# Nanobody mutants against a Legionellaceae IraD/Gp25-like domain-containing protein

Target, possibly one domain of the protein: MRKERLTERVRRYARQGALLSARLDSSILIESVRSHIEKILSTRQGSVPIDKEYGLSELPMLVEDYSFAYQDELRTHLEETILRYEPRLGSVQVSKILIDPSQQIITCNIAGQLNKSFDSLDVYFTTILTSKGRVLVTL

Starting nanobody, numbered sequentially along the chain: EVQLVESGGGLVQPGRSLTLSCAASGSISSSNSMGWYRQAPGKQRELVAAIVGLYVMEADSVKGRFTISRDNAKNSIYLQMNSLRPEDTALYYCARILNPKSEKAYWGQGTQVTVSS

Backbone model:
């Protein structure tokens, strides 16, 4: 029976521990970004006295006009708002906007890249926005 | 400031189970990073399991045997430890993790788990 040398075992355990710690570090950062985006989008624009632009403008749930123009405006508004108020992101793209007026829900994907101070990590979130102002951002 | 109190440690035979509990004095909402570390005599403290938001991580040595969970209503985290082995013998610490690279965290006092035939 082949035996693993003690030095090989120690090296393997050290590598496994370093990988887990790096995953934990990245996970904490990404979760902090997720949570902050959720807070930004859940805040009604105008409700923060010291910064009236903070947050998301009221989203009309129009039943008859979900044109590309409306979706493009929504995409731009989301992207600009997130990028303005989440400084750890160097870029943001919102895609796959789906509007369900019967459930009064808008879903979309948020893709972004953290800036160089955070190793330029890619982040991906799924977002649900409701007409009542509730926002859920998930990984 | 967060105060963490562990409980549930003890002496058990190999193959048995224990549940560790950690109660926090401050909120441990889903945005907080919590974990269990352990330290055996003569060894460095090592991460056993962590929960970050809704997802969990486990060290390979405990994968499939240990499960971390969170109950925000009770402001607590748990470590379910099944199929315990003598190698799991250690002082187990609950932590609210601030910076895993520097091991900056709020630490509990620890609870001893001893697995002995």
């Amino acid at each position: 029976m082949r035996k693993e040398r003690l030095t090989e075992r120690v090296r393997r355990y050290a590598r496994q521990g370093a990988l887990l710690s790096a995953r934990l570090d990245s996970s904490i950062l990404i979760e902090s970004v997720r949570s902050h985006i959720e807070k930004i989008l859940s805040t009604r624009q105008g409700s923060v006295p010291i910064d009236k632009e903070y947050g998301l403008s009221e989203l009309p749930m129009l039943v008859e006009d979900y044109s590309f123009a409306y979706q493009d405006e929504l995409r731009t508004h989301l992207e600009e708002t997130i990028l303005r108020y989440e400084p750890r992101l160097g870029s943001v793209q919102v895609s796959k906007i789906l509007i369900d007026p019967s459930q009064q829900i808008i879903t979309c994907n948020i893709a972004g890249q953290l800036n160089k101070s955070f190793d330029s990590l890619d982040v991906y979130f799924t977002t649900i926005l409701t007409s009542k102002g509730r926002v859920l951002v998930t990984l | 400031e967060v105060q963490l109190v562990e409980s549930g440690g003890g002496l058990v035979q190999p193959g048995r189970s224990l549940t560790l509990s950690c109660a926090a004095s401050g909120s441990i909402s889903s945005s907080n990073s919590m974990g269990w570390y352990r330290q055996a005599p003569g060894k460095q403290r090592e991460l056993v399991a962590a929960i970050v938001g809704l997802y969990v991580m486990e060290a390979d040595s405990v994968k499939g045997r240990f499960t971390i969970s969170r109950d925000n209503a009770k402001n607590s985290i748990y470590l379910q430890m099944n199929s315990l082995r003598p190698e799991d013998t250690a002082l187990y610490y609950c932590a609210r993790i601030l910076n895993p690279k520097s091991e900056k965290a709020y630490w509990g006092q620890g609870t001893q788990v001893t697995v002995s035939s």

All structures and binding outcomes here are computed predictions, and experiments might show otherwise.

## Ser31Asn

Binder Ser31, in CDR1, grazes target Glu31 and Ser35. Placed in the starting design, Ser31Asn is predicted to be inconsequential for binding. Asparagine brushes the same two residues, suggesting a peripheral position. The starting design remains the running best.

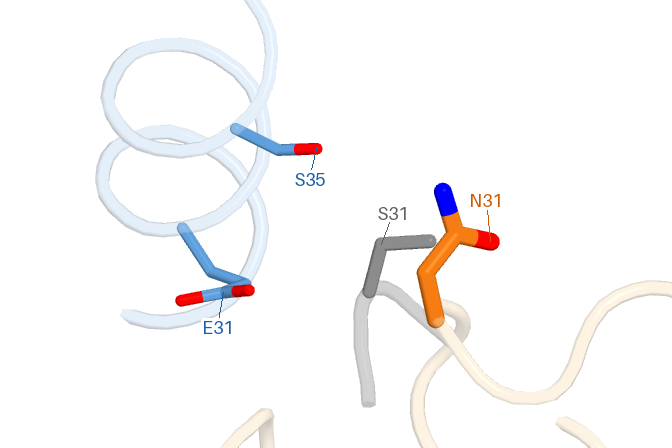
Ser31Asn beside target Glu31 and Ser35, with the old side chain gray, the new one orange and target residues blue. Each close-up shows one of several predicted models, with close polar atoms joined by dashes; the text follows the consensus of the predictions, so the two can differ.

## Glu58Asp and Ala59Leu

Binder Glu58 and Ala59, in CDR2, both lightly touch target Leu20. With Glu58Asp and Ala59Leu, affinity is expected to decrease. The mutant has no reliable placement on the target, so contacts cannot tell whether the shorter acid or the bulkier leucine is responsible.

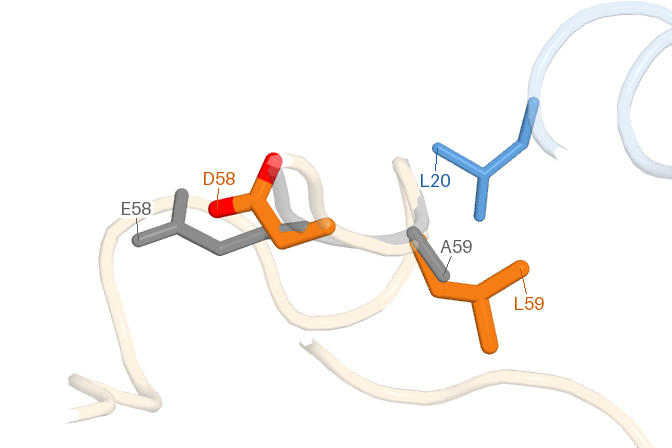
Glu58Asp and Ala59Leu, overlaid on the earlier pose near target Leu20.

## Val52Ile

Binder Val52, in CDR2, rests against the target's helical residues Ser27, Ile28 and Glu31. Next to the running best, the Val52Ile mutant is predicted to bind worse. Its contacts are uncertain, but isoleucine adds only one carbon, which suggests little spare room against the helix.

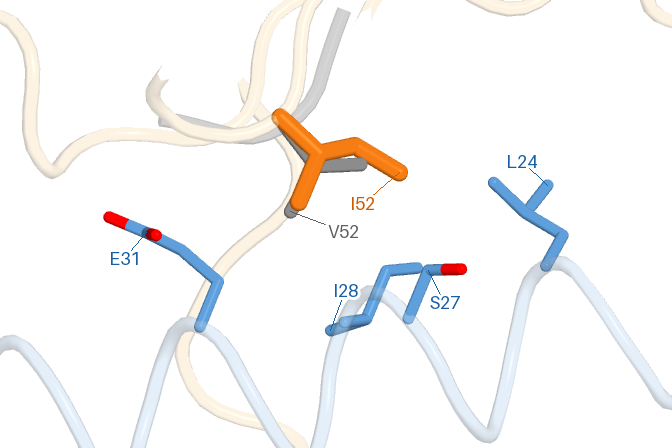
Val52Ile with target Leu24, Ser27, Ile28 and Glu31.

## Ser33Tyr

Binder Ser33, in CDR1, lies against target Ile28. With Ser33Tyr, the nanobody ends up with weaker predicted binding. No clear bound arrangement emerges, and the aromatic ring may be too large for the space serine occupies.

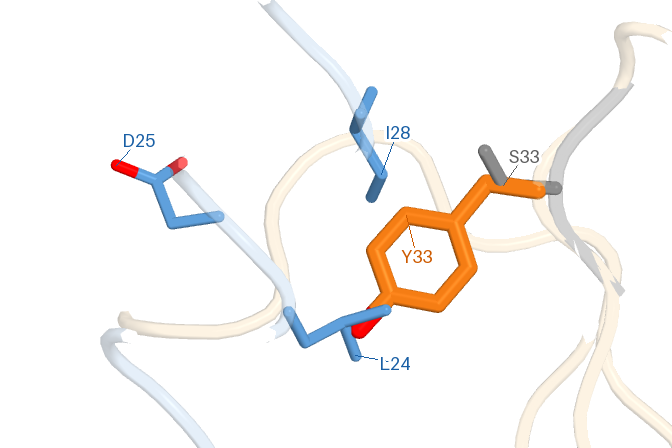
Ser33Tyr, overlaid on the earlier pose near target Leu24, Asp25 and Ile28.

## Met57Val

Binder Met57, in CDR2, contacts target Leu20, Arg23 and Leu24. In the running best, Met57Val appears favorable to predicted binding. Valine keeps the packing against Leu20 and Arg23. Elsewhere, binder Leu54 gains target Arg34 and Leu139, and binder Tyr55 gains target Ile30. The shorter hydrophobic side chain may let CDR2 settle closer. This mutant becomes the running best.

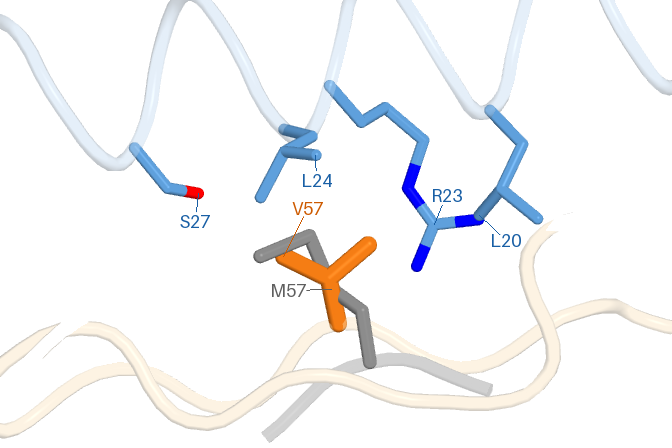
Met57Val with target Leu20, Arg23, Leu24 and Ser27.

## Asn32Asp and Leu54Gly

Binder Asn32, in CDR1, has no persistent target contact. Binder Leu54, in CDR2, nestles against target Arg34, Thr138 and Leu139 and makes a backbone hydrogen bond to target Glu31. Given Asn32Asp and Leu54Gly, affinity is expected to fall sharply. The new contacts are unresolved, and either the added charge or the missing leucine could contribute.

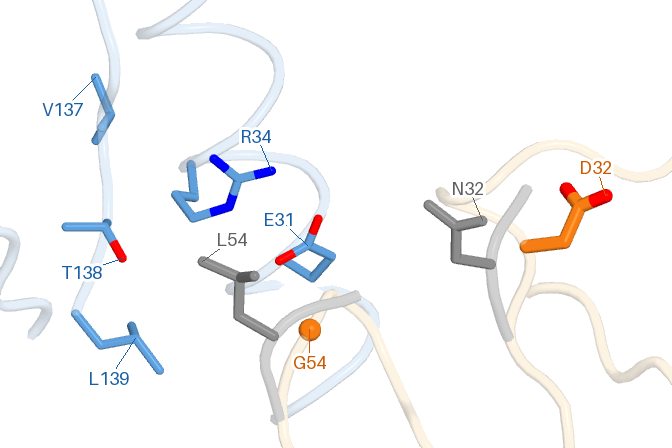
Leu54Gly and Asn32Asp, overlaid on the earlier pose with target Glu31, Arg34, Thr138 and Leu139.

## Leu54Gly

Leu54Gly alone removes the binder side chain that meets target Arg34, Thr138 and Leu139. Compared with the running best, this mutant is predicted to bind far worse. It cannot be placed reliably, and the loss occurs without Asn32Asp. Glycine probably gives up packing between the target's helix and C-terminal end, and may also loosen CDR2.

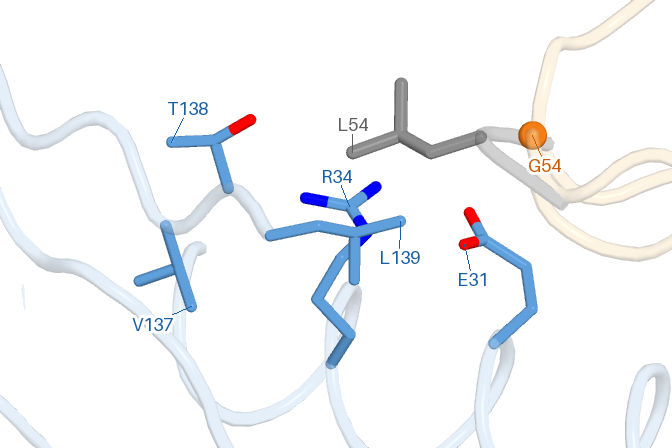
Leu54Gly, overlaid on the earlier pose near target Glu31, Arg34, Thr138 and Leu139.

## Gly53Glu and Ile97Asn

Binder Gly53, in CDR2, skims target Glu31, while binder Ile97, in CDR3, leans on target Leu24. After Gly53Glu and Ile97Asn, predicted binding ends up much weaker. The bound geometry is unclear. Glutamate could repel Glu31, and asparagine is a polar partner for Leu24, but the two effects cannot be separated.

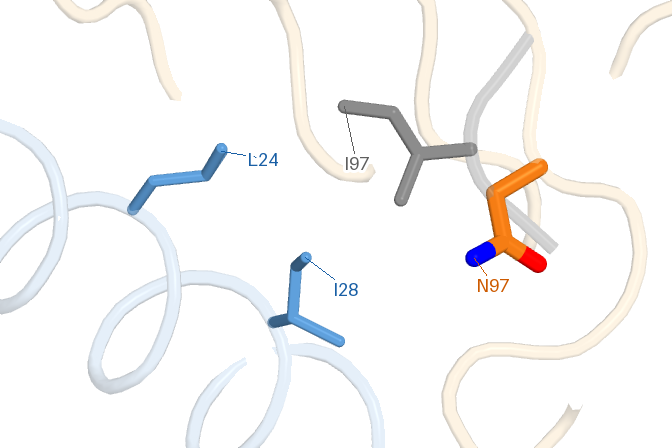
Ile97Asn, overlaid on the earlier pose near target Leu24 and Ile28.

## Val52Leu and Pro100Gly

Binder Val52 meets target Ser27, Ile28 and Glu31, and binder Pro100, in CDR3, also contacts Ile28. In the running best, Val52Leu with Pro100Gly seems highly unfavorable to computed binding. No dependable complex results. Leucine may fit poorly in valine's space, glycine may make CDR3 too flexible, or both.

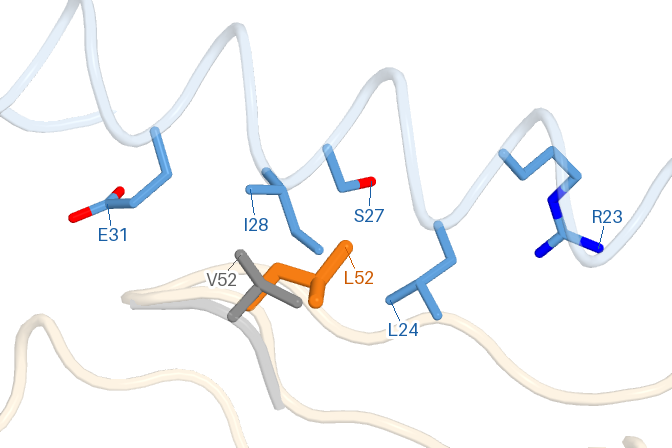
Val52Leu, overlaid on the earlier pose near target Ser27, Ile28 and Glu31.

## Ala50Ile and Gly53Leu

In the binder's CDR2, Ala50 just reaches target Leu24, and Gly53 just reaches target Glu31. With Ala50Ile and Gly53Leu, affinity is expected to drop steeply. The mutant's position on the target is uncertain. Both mutations enlarge very small residues, so crowding at either site is plausible.

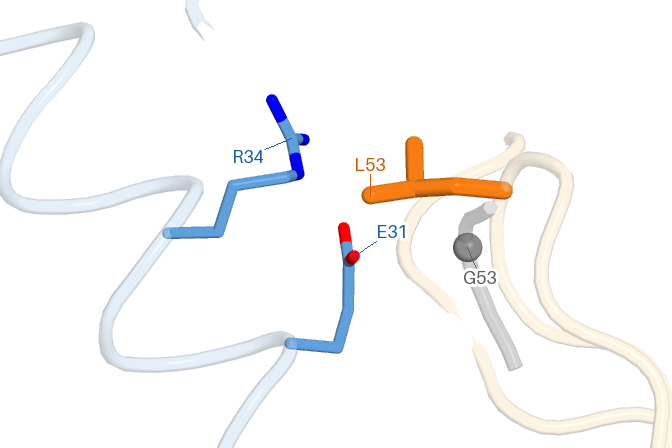
Gly53Leu, overlaid on the earlier pose near target Glu31 and Arg34.

## Leu54Thr and Ile97Trp

The side chain of binder Leu54 contacts target Arg34, Thr138 and Leu139, and binder Ile97 contacts target Leu24. Next to the running best, the mutant with Leu54Thr and Ile97Trp is predicted to bind much more weakly. Its contacts cannot be assigned. Threonine may be too short and polar, or tryptophan too bulky.

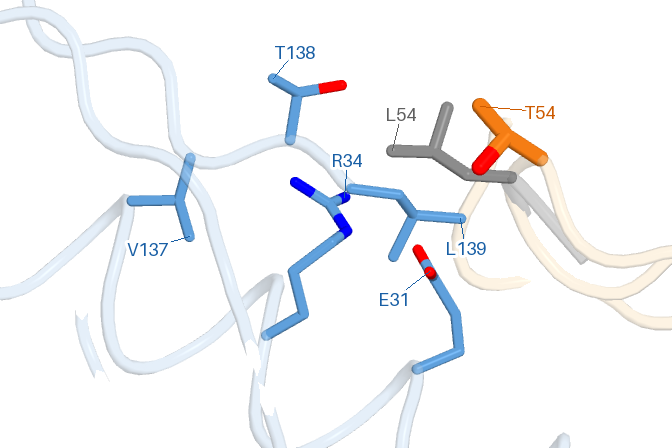
Leu54Thr, overlaid on the earlier pose near target Arg34, Thr138 and Leu139.

## Ser33Val and Leu54Ile

Binder Ser33 now only brushes target Ile28, while binder Leu54 sits against target Arg34, Thr138 and Leu139. With Ser33Val and Leu54Ile, the nanobody ends up with better predicted binding.

Val33 packs against target Leu24 and Ile28, and Ile54 retains leucine's contacts, including the backbone hydrogen bond to target Glu31. Target Leu24 also gains packing from binder Ala50 and loses it from binder Leu47 and Ile97. Valine's hydrophobic cover of the helix is a plausible reason, though neither mutation is tested alone. Both join Met57Val in the running best.

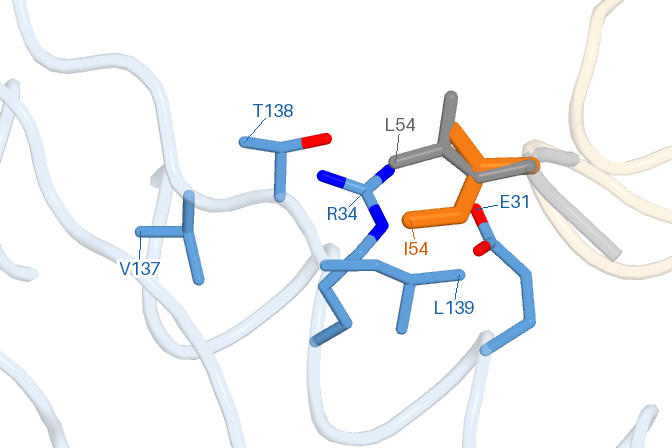
Leu54Ile with target Glu31, Arg34, Thr138 and Leu139.

## Val33Glu and Val52His

Binder Val33 covers target Leu24 and Ile28, and binder Val52 meets target Ser27, Ile28 and Glu31. Placed in the running best, Val33Glu and Val52His appear strongly unfavorable to modelled binding. No convincing binding mode emerges. A charge against hydrophobic residues and a ring in a tight space could each be costly.

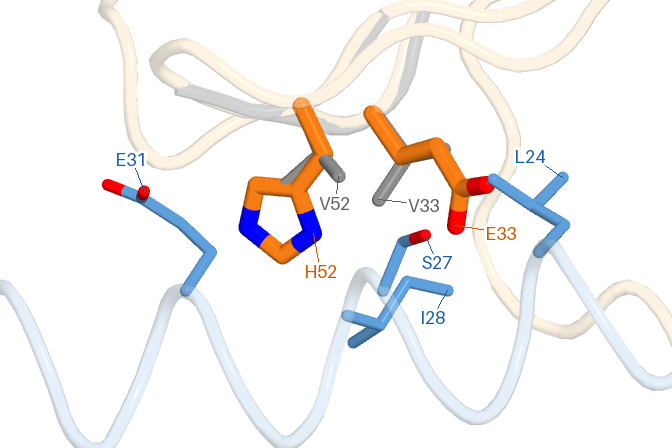
Val52His and Val33Glu, overlaid on the earlier pose near target Leu24, Ser27, Ile28 and Glu31.

## Val57Ala and Glu58Asp

Binder Val57 now contacts target Leu20, Arg23 and Leu24, and binder Glu58 makes a backbone hydrogen bond to Arg23. Given Val57Ala and Glu58Asp, affinity is expected to decrease greatly. Asp58 keeps that bond, but Ala57 only grazes Leu20. Binder Ile54 also loses its hydrogen bond to target Glu31 and its packing against target Arg34. Alanine may be too small to seat CDR2, although Glu58Asp could contribute too.

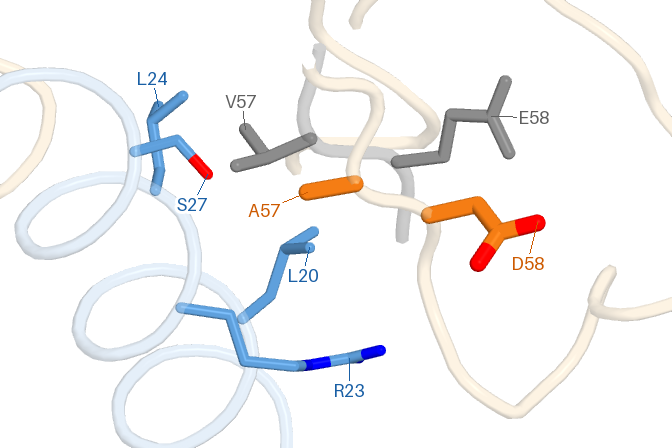
Val57Ala and Glu58Asp with target Leu20, Arg23, Leu24 and Ser27.

## Tyr55His

Binder Tyr55, in CDR2, spans target Ser27, Ile30, Glu31 and Leu139. Relative to the running best, the Tyr55His mutant is predicted to bind far worse. Histidine keeps the helix contacts and adds a hydrogen bond to Glu31, but loses Leu139. The nanobody shifts, and its Ile54 loses the backbone bond to Glu31. The new polar contact apparently cannot replace the reach of the larger ring.

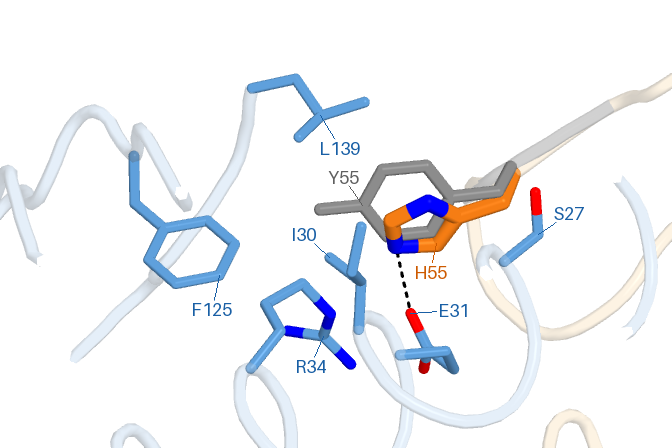
Tyr55His with target Ser27, Ile30, Glu31, Arg34, Phe125 and Leu139.

## Gly53Pro

Binder Gly53 makes only glancing contact with target Glu31. After Gly53Pro, predicted binding ends up far weaker. There are no trustworthy new contacts to inspect. Since every mutant replacing this glycine fares poorly, the loop may need its small size or the backbone angles it permits.

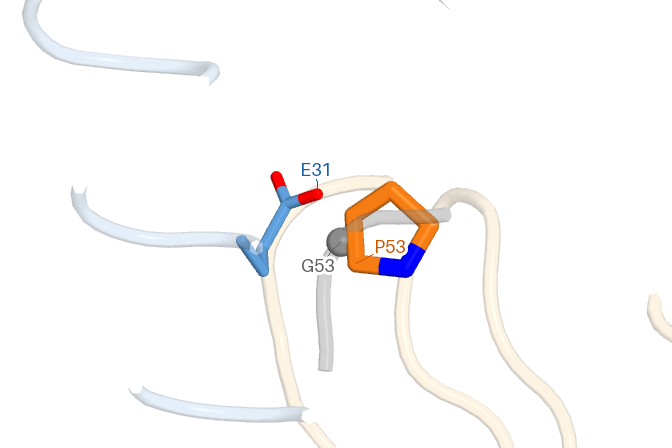
Gly53Pro beside target Glu31.

## Tyr55Lys and Lys101Leu

Binder Tyr55 lies across target Ser27, Ile30, Glu31 and Leu139. Binder Lys101, in CDR3, forms a salt bridge with target Asp25 in the starting design but now only skims target Ser21. In the running best, Tyr55Lys with Lys101Leu seems very unfavorable to predicted binding. The interface is unresolved. Losing tyrosine's broad ring would fit the Tyr55His result, but Lys101Leu may also matter.

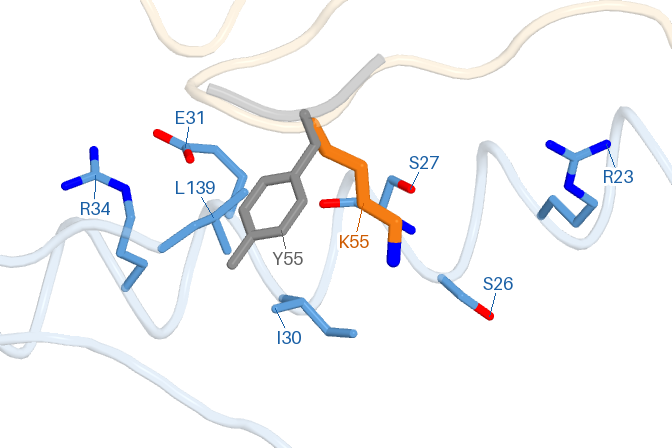
Tyr55Lys, overlaid on the earlier pose near target Ser27, Ile30, Glu31 and Leu139.

## Ile54Leu and Pro100Ser

The side chain of binder Ile54 meets target Arg34, Thr138 and Leu139. Binder Pro100 rests on target Leu24 and Ile28, with a backbone hydrogen bond to target Ser21. With Ile54Leu and Pro100Ser, affinity is expected to fall sharply. The bound arrangement is uncertain. Earlier designs accommodate Leu54, which casts suspicion on the loss of proline's packing and rigidity, though that mutation is not tested alone.

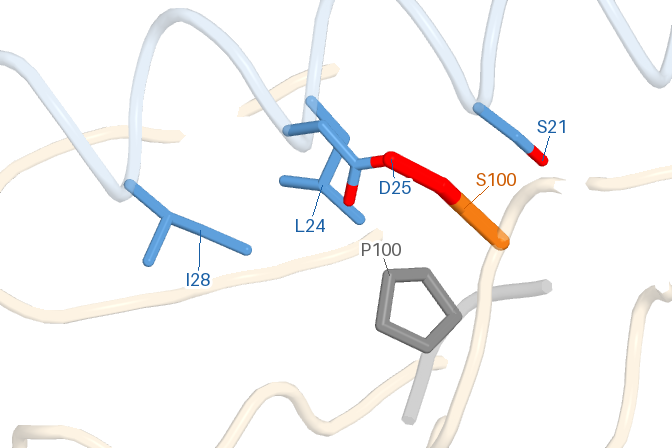
Pro100Ser with target Ser21, Leu24, Asp25 and Ile28.

## Ser33Val, Leu54Ile and Met57Val together

The best design overall carries these three mutations. It is predicted to bind far better than the starting nanobody, with moderate confidence in the modelled interface.

Final nanobody: EVQLVESGGGLVQPGRSLTLSCAASGSISSSNVMGWYRQAPGKQRELVAAIVGIYVVEADSVKGRFTISRDNAKNSIYLQMNSLRPEDTALYYCARILNPKSEKAYWGQGTQVTVSS

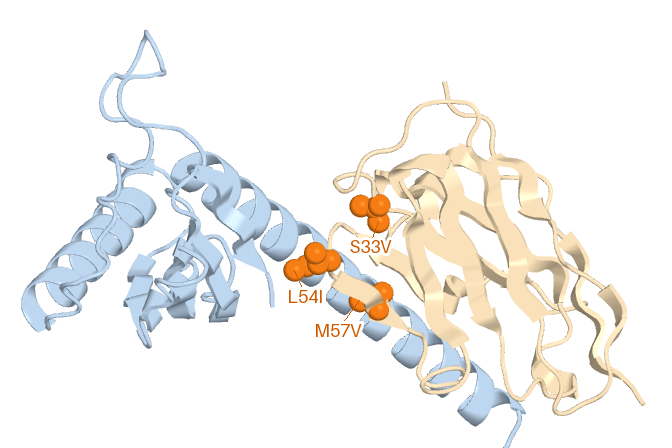
The whole final complex, with the target pale blue, the binder pale orange and side chains that differ from the start as orange spheres.

## What this target wants from a binder

The predictions favor compact hydrophobic side chains along the target's helical surface from Leu20 to Glu31. Binder Val33, Ala50, Val52, Val57 and Pro100 supply them, joined by framework Leu47. Size appears important: valine is preferred to isoleucine at position 52 and to methionine at position 57.

They also favor a branched hydrophobic residue at binder position 54 and tyrosine at 55, both linking the helix to target Leu139, with glycine kept at 53. Backbone hydrogen bonds join binder Ile54, Glu58 and Pro100 to target Glu31, Arg23 and Ser21, respectively.

Single mutations argue against a bulky ring at binder position 33, extra volume at 52, proline at 53, glycine at 54 and histidine at 55. Paired mutations suggest, less firmly, avoiding charge at 33, bulk at 50, alanine at 57, aspartate at 58 and replacement of Ile97 or Pro100.